# A nanobody against a Christiangramia DUF4174 domain-containing protein

The target is a DUF4174 domain-containing protein from Christiangramia: MKKLLIFVLTLITYSTMTSQSIADFQWKNRLIVVFTDSINSQKFQEQLELFKNEMDGFNDRKLKLIHHLPHKKQIVLPEVSEWQDSSFYKKNKKKKAADFEVILIGLDGGVKLRQYRLVETKEIFDLIDSMPMRQSEIRENN

The starting nanobody, numbered sequentially along its chain, is: EVQLVESGGGLVQAGGSLRLSCVASGITFGLLQAAWYRQPPGNERDWVATILWRVTLYADSVKGRFTVSRDNAKNTLYLQMNSLEPEDTATYYCWDYINEIWGQGTLVTVSS

In silico complex, binder last:
Amino acid sequence: MKKLLIFVLTLITYSTMTSQSIADFQWKNRLIVVFTDSINSQKFQEQLELFKNEMDGFNDRKLKLIHHLPHKKQIVLPEVSEWQDSSFYKKNKKKKAADFEVILIGLDGGVKLRQYRLVETKEIFDLIDSMPMRQSEIRENN
Amino acid sequence: EVQLVESGGGLVQAGGSLRLSCVASGITFGLLQAAWYRQPPGNERDWVATILWRVTLYADSVKGRFTVSRDNAKNTLYLQMNSLEPEDTATYYCWDYINEIWGQGTLVTVSS
């Protein structure tokens, strides 16, 4: 009985250690999560083009860009990860028929923005910079 | 069977240049999301550069010196390496994010 319980706990722990969930970013990073149904989404490629030269701004704001398909996700900025299994899509993509959905998740894990169009870098950065936790970060770094 | 085969490695003097190639076979459109990694002798495999369709990303240590590109018609990923330093000595591997496969690697040795 003890050996079986340890085995089950080890398997569960091992699975969570090999896949980084969206919840693991709470209090560490802000996230832009882009939901598409295709890995080759043209709108995602356009969204990535808008952000590609903004790495300093992403790093300064603890911001990551995540591409989320129905069953897997990839960190794309400021670093690129392998594709990882993820169930976040089903519960968190609000408009199932939309071919492109973008959300901003704050440090507290709350959704701060939801859009169904490309989002400009300035729009995202201005929204983040208006948040109390971000303003506190700026005061600490100055 | 999908395979990645790197080539173009060799011995080069510091300050010199090399172009690495990675050819995907057994798939029509490989390397659409792809990366170069390198493993220095006795060390872990480090990220070097990534291409995601037309978007390119680089590790700070290679920015301005290395250029990643892809030729869709040849199903080939390239790494142009300029201003090589001894610290660039490593086995270079290509990785396909979509197909989740590694190449076998090509050795680059930069002598001082």

All complexes here are computer models, and their binding outcomes are predicted rather than measured.

## CDR2 and CDR3 around target Val80

Design 1, T50M+Y97W+E100W, is predicted to bind much worse than the starting nanobody, our initial baseline. Originally, binder Thr50 rests on target Val80, while Tyr97 in CDR3 covers the target loop of Val80, Ser81 and Glu82. The variant has no reliable pose. Every swap adds bulk, so crowding is plausible, but none can be singled out.

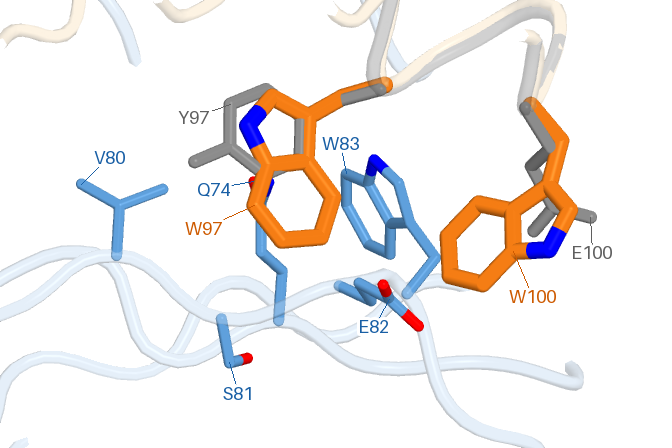
Y97W and E100W near target Val80, Glu82 and Trp83, with old side chains gray, new ones orange and target residues blue. Throughout, dashed lines are the polar contacts of just the one model drawn; the text counts only contacts that most of the models share.

Design 2, L52F+L57M+Y97A, is also a far poorer predicted binder, with no dependable placement. In the baseline's CDR2, Leu52 lies against target Leu48 and Val80, and Leu57 against target Leu77. Phenylalanine enlarges a side chain in this hydrophobic patch, while alanine removes the neighboring Tyr97 ring.

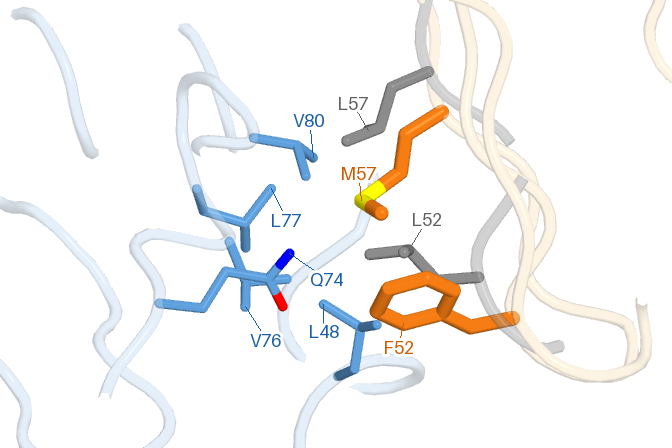
L57M and L52F beside target Leu48, Leu77 and Val80.

With L32R+L57M+I98R, design 3 is expected to be a much weaker binder. Binder position 32 loses its faint contact with target Asn40, and Met57 leans on target Val80 instead of Leu77. Arg98 still meets target Ile39, but a charged residue may suit that nonpolar partner less than isoleucine does.

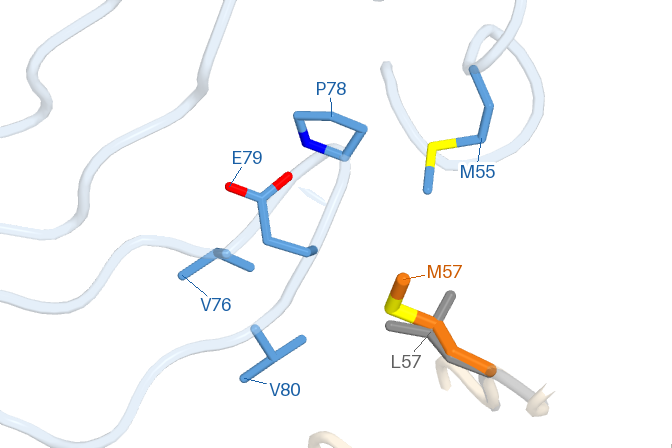
L57M near target Val76, Pro78 and Val80.

Design 4, L52F+I98K, is predicted to be strongly deleterious. It puts a ring where Leu52 meets target Leu48 and Val80, and a charge where Ile98 meets target Ile39. Either could explain why the model finds no convincing pose.

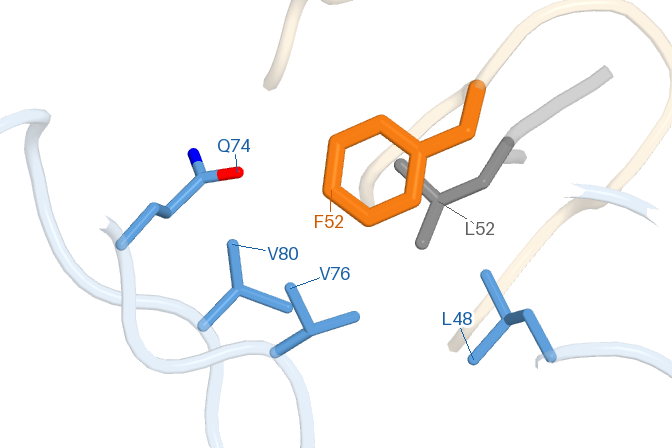
L52F among target Leu48, Val76 and Val80.

## CDR3 and the surrounding contacts

Design 5, Y97F+I98L, is predicted to bind worse. Phe97, lacking tyrosine's hydroxyl, keeps target Val80 and Ser81 but lets go of Glu82, while Leu98 reaches target Trp83 as well as Ile39. Binder Glu100 now sits near target Glu82, and repulsion between them may contribute.

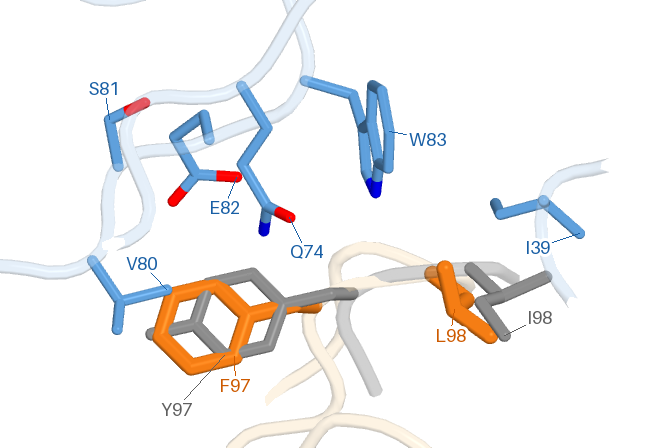
Y97F and I98L beside target Ile39, Val80, Glu82 and Trp83.

Design 6, F29S+R54K, is a better predicted binder and becomes the baseline. Binder position 29 has no lasting target contact before or after. Arg54 forms a salt bridge with target Glu49, which Lys54 only grazes. The contacts do not explain the gain, though the salt bridge appears dispensable.

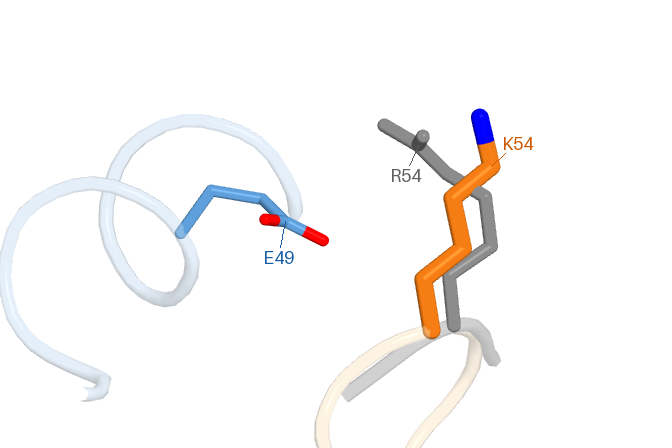
R54K next to target Glu49.

For design 7, L32F+Y97F, the prediction is a weaker binder than this baseline. Phe32 gives up the light touch on target Asn40, and Phe97 covers target Val80 and Ser81 just as tyrosine does. Such small differences leave the cause unclear.

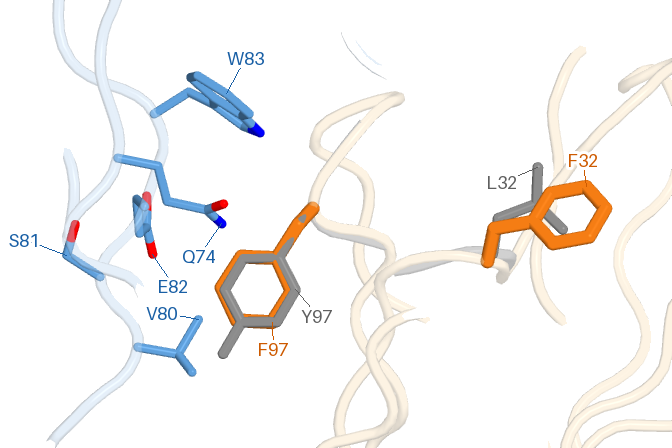
Y97F and L32F, with target Val80, Ser81 and Glu82 drawn.

Y97I alone, design 8, is predicted to be deleterious. Tyrosine's packing on target Val80 and Ser81 gives way to glancing contacts with these residues, Gln74 and Glu82, although binder Thr50 moves onto Val80. A flat ring probably covers this loop better than a short, branched side chain.

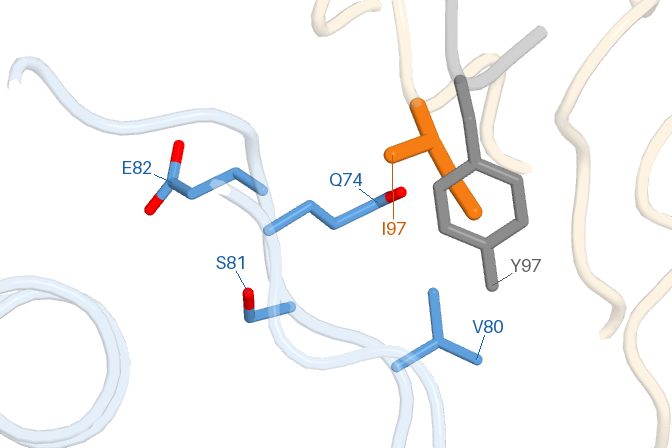
Y97I near target Gln74, Val80, Ser81 and Glu82.

Design 9, Q33Y+L57Q, is expected to be a far weaker binder and has no trustworthy pose. In the baseline, Gln33 in CDR1 hydrogen-bonds to target Gln74 and Trp83, and Leu57 nestles against target Met55 and Leu77. The swaps replace a hydrogen-bonding amide with a bulky ring and bring a polar group to a greasy surface, so both are suspects.

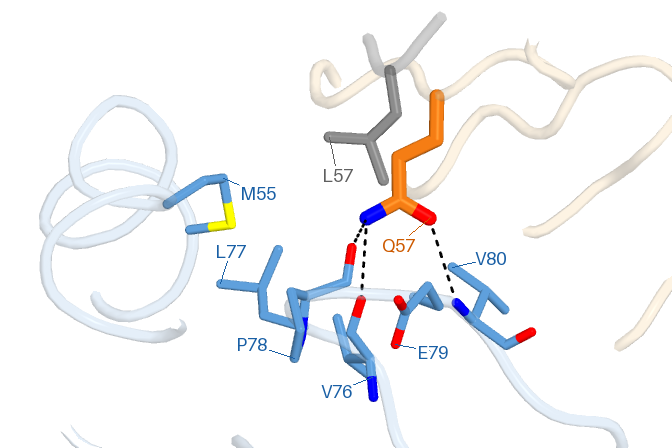
L57Q beside target Met55 and Leu77.

Design 10, T50Y+Y97D, is predicted to bind far worse, and its placement is uncertain. Binder Thr50 and Tyr97 both border target Val80. Tyrosine may be too large at 50, while aspartate at 97 removes the ring and adds negative charge near target Glu82.

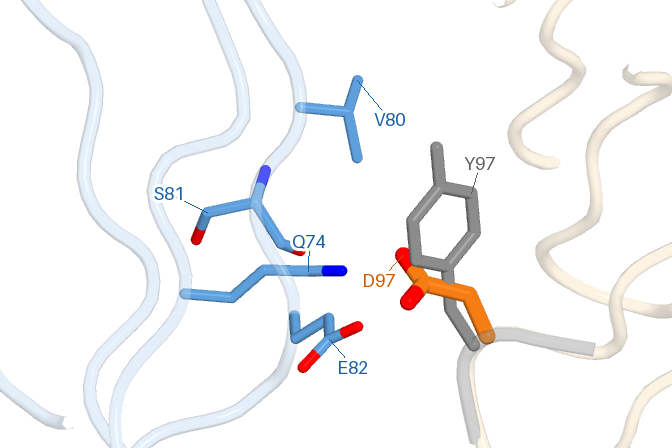
Y97D near target Val80, Ser81 and Glu82.

## CDR2 and the target helix

The single swap L52D makes design 11 a much poorer predicted binder, without a credible pose. Binder Leu52 bridges Leu48 on the target helix and Val80 on the target loop. Burying a carboxylate between them would strip it of water with little in return.

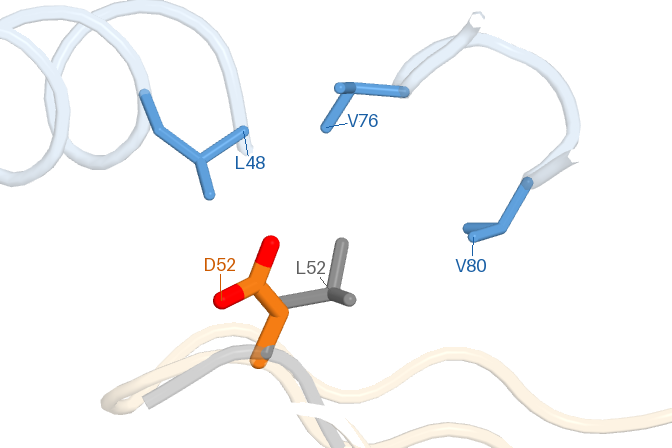
L52D among target Leu48, Val76 and Val80.

Design 12 carries only L52F and is predicted to bind much worse. Phe52 retains target Leu48 and Val80 and adds Val76, but binder Trp53 loses target Phe44. Hydrophobicity is apparently not enough: the larger ring may disturb the fit around it. This swap could also account for designs 2 and 4.

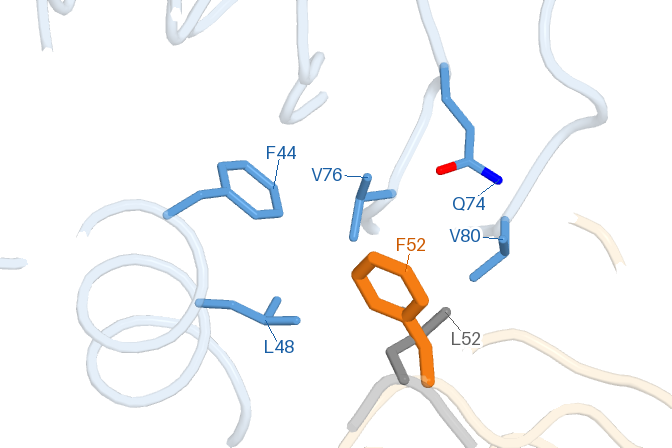
L52F with target Phe44, Leu48, Val76 and Val80.

In design 13, K54D+E100W is predicted to be highly deleterious, and no pose is well supported. Baseline Lys54 only brushes target Glu49, as Glu100 does target Trp83. Asp54 might repel Glu49, or Trp100 might crowd the target loop; the latter swap also appears in design 1.

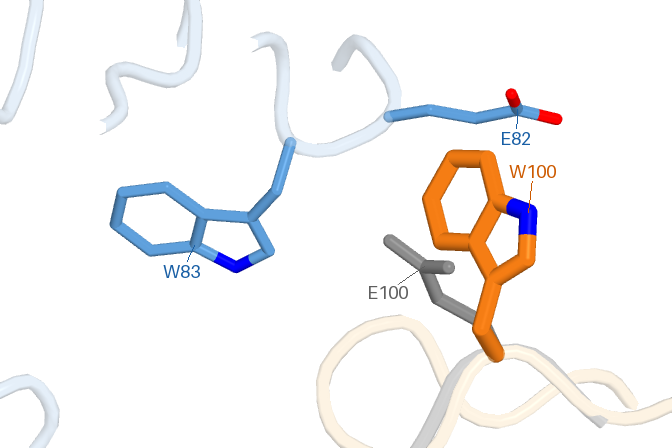
E100W beside target Glu82 and Trp83.

Design 14, W53F, is expected to be a weaker binder. Binder Trp53 lies on target Phe44, Gln45 and Leu48, whereas Phe53 keeps Gln45 and moves toward Ile39 and Asn40. The nanobody shifts, losing the Gln33 hydrogen bond to target Gln74 and the Leu52 contact with target Val80. The cost may come from this rearrangement more than from ring size itself.

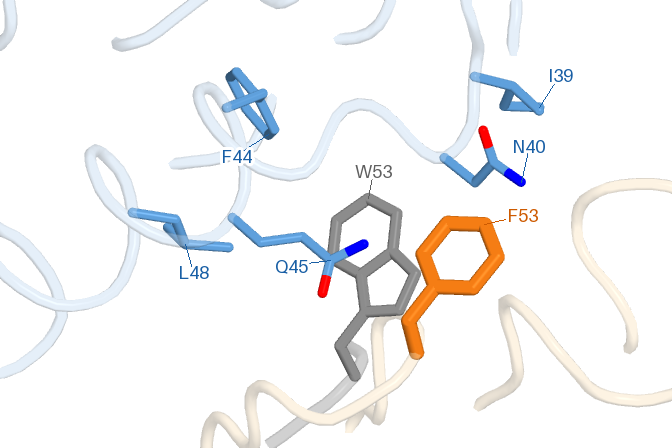
W53F near target Ile39, Asn40, Phe44, Gln45 and Leu48.

## CDR1 and its neighboring loops

Design 15, L32T, is predicted to bind better and takes over as the baseline. Leu32 grazes target Asn40, while Thr32 has no persistent contact, so the effect is probably indirect. The pose shifts, and binder Gln33 trades its hydrogen bonds with target Gln74 and Trp83 for ones with Asn40 and the Ile39 backbone. Binder Trp47 gains target Glu79, and Leu52 leaves target Val80.

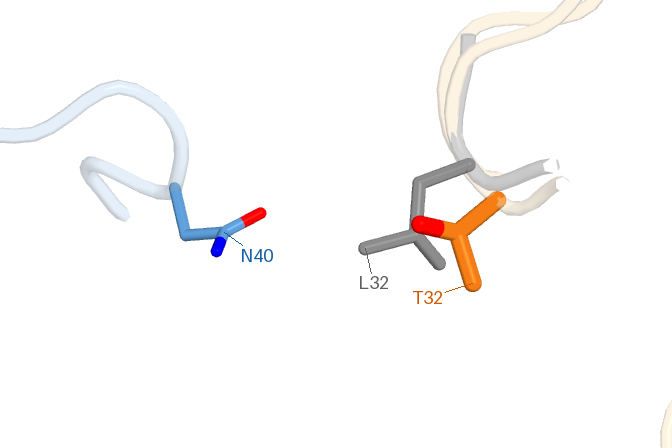
L32T next to target Asn40.

T32L+W53G+N99D, design 16, is expected to be a stronger binder still, and these swaps are carried forward. Restored Leu32 now presses on target Asn40. Gly53 only skims target Asn40 and Gln45, where tryptophan lay against them, Phe44 and Leu48. Binder position 99 remains without a steady partner.

The pose moves again: binder Gln33 returns its hydrogen bonds to target Gln74 and Trp83 and packs against Ile39, while binder Trp47 releases target Glu79. Removing the large ring may let the loops settle differently, but no swap can take sole credit.

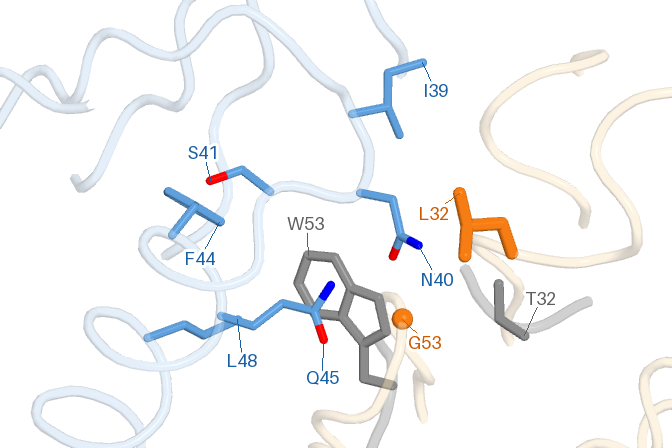
W53G and T32L near target Asn40, Phe44, Gln45 and Leu48.

Design 17, V55I+T56W+Y97W, is a far poorer predicted binder. Ile55 keeps valine's contact with target Leu48 but exchanges Gln45 for Glu49 and Lys52. The backbone hydrogen bond from binder Thr56 to target Lys52 dwindles to a light touch with Trp56, though binder Leu52 gains a backbone hydrogen bond to target Gln45. Trp97 still covers target Val80 and Ser81. Added bulk may displace CDR2, but the swaps cannot be separated.

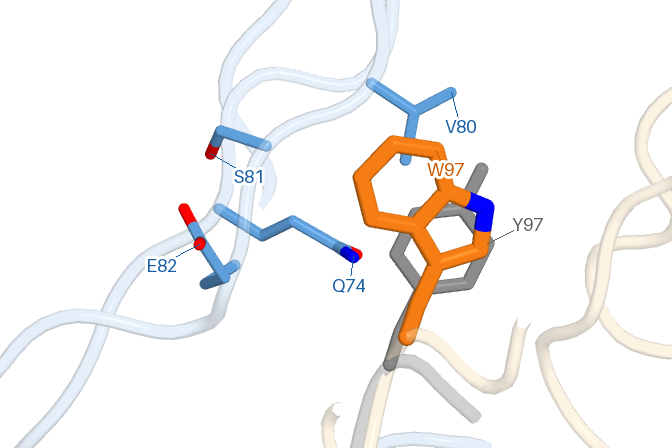
Y97W beside target Val80, Ser81 and Glu82.

## The whole interface

The best overall is design 16, which differs from the start by F29S+W53G+R54K+N99D. It has a confidently modeled interface and is predicted to bind far better than the starting nanobody.

Its sequence is: EVQLVESGGGLVQAGGSLRLSCVASGITSGLLQAAWYRQPPGNERDWVATILGKVTLYADSVKGRFTVSRDNAKNTLYLQMNSLEPEDTATYYCWDYIDEIWGQGTLVTVSS

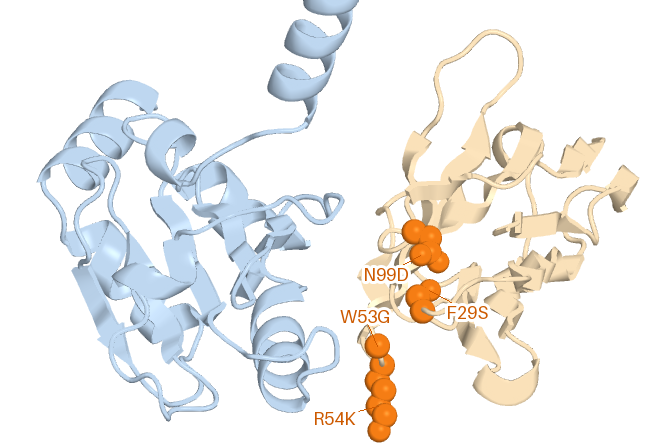
The final complex, with the target pale blue, the binder pale orange and side chains that differ from the start as orange spheres.

The predictions favor a binder that spans the target's helix and its Val80 loop. Single swaps support leucine at binder position 52, between target Leu48 and Val80, and tyrosine at 97, across Val80 and Ser81. Glutamine at 33 offers hydrogen bonds to target Gln74 and Trp83, although it is only changed in combination.

Along the helix, the favored design pairs glycine at 53 with backbone hydrogen bonds from binder Lys54 to target Gln45 and from binder Thr56 to target Lys52. Neither a large ring at 53 nor a salt bridge to target Glu49 appears necessary. Binder Val55 and Leu57 add compact nonpolar packing on the helix, while Leu32 meets target Asn40 and Glu100 meets target Glu82.

The predictions argue most clearly against aspartate or phenylalanine at binder position 52, and against isoleucine at 97. Less certainly, because the evidence comes from combined swaps, they discourage positive charge at 98, negative charge at 54 or 97, and extra bulk at 33, 50, 56 or 100.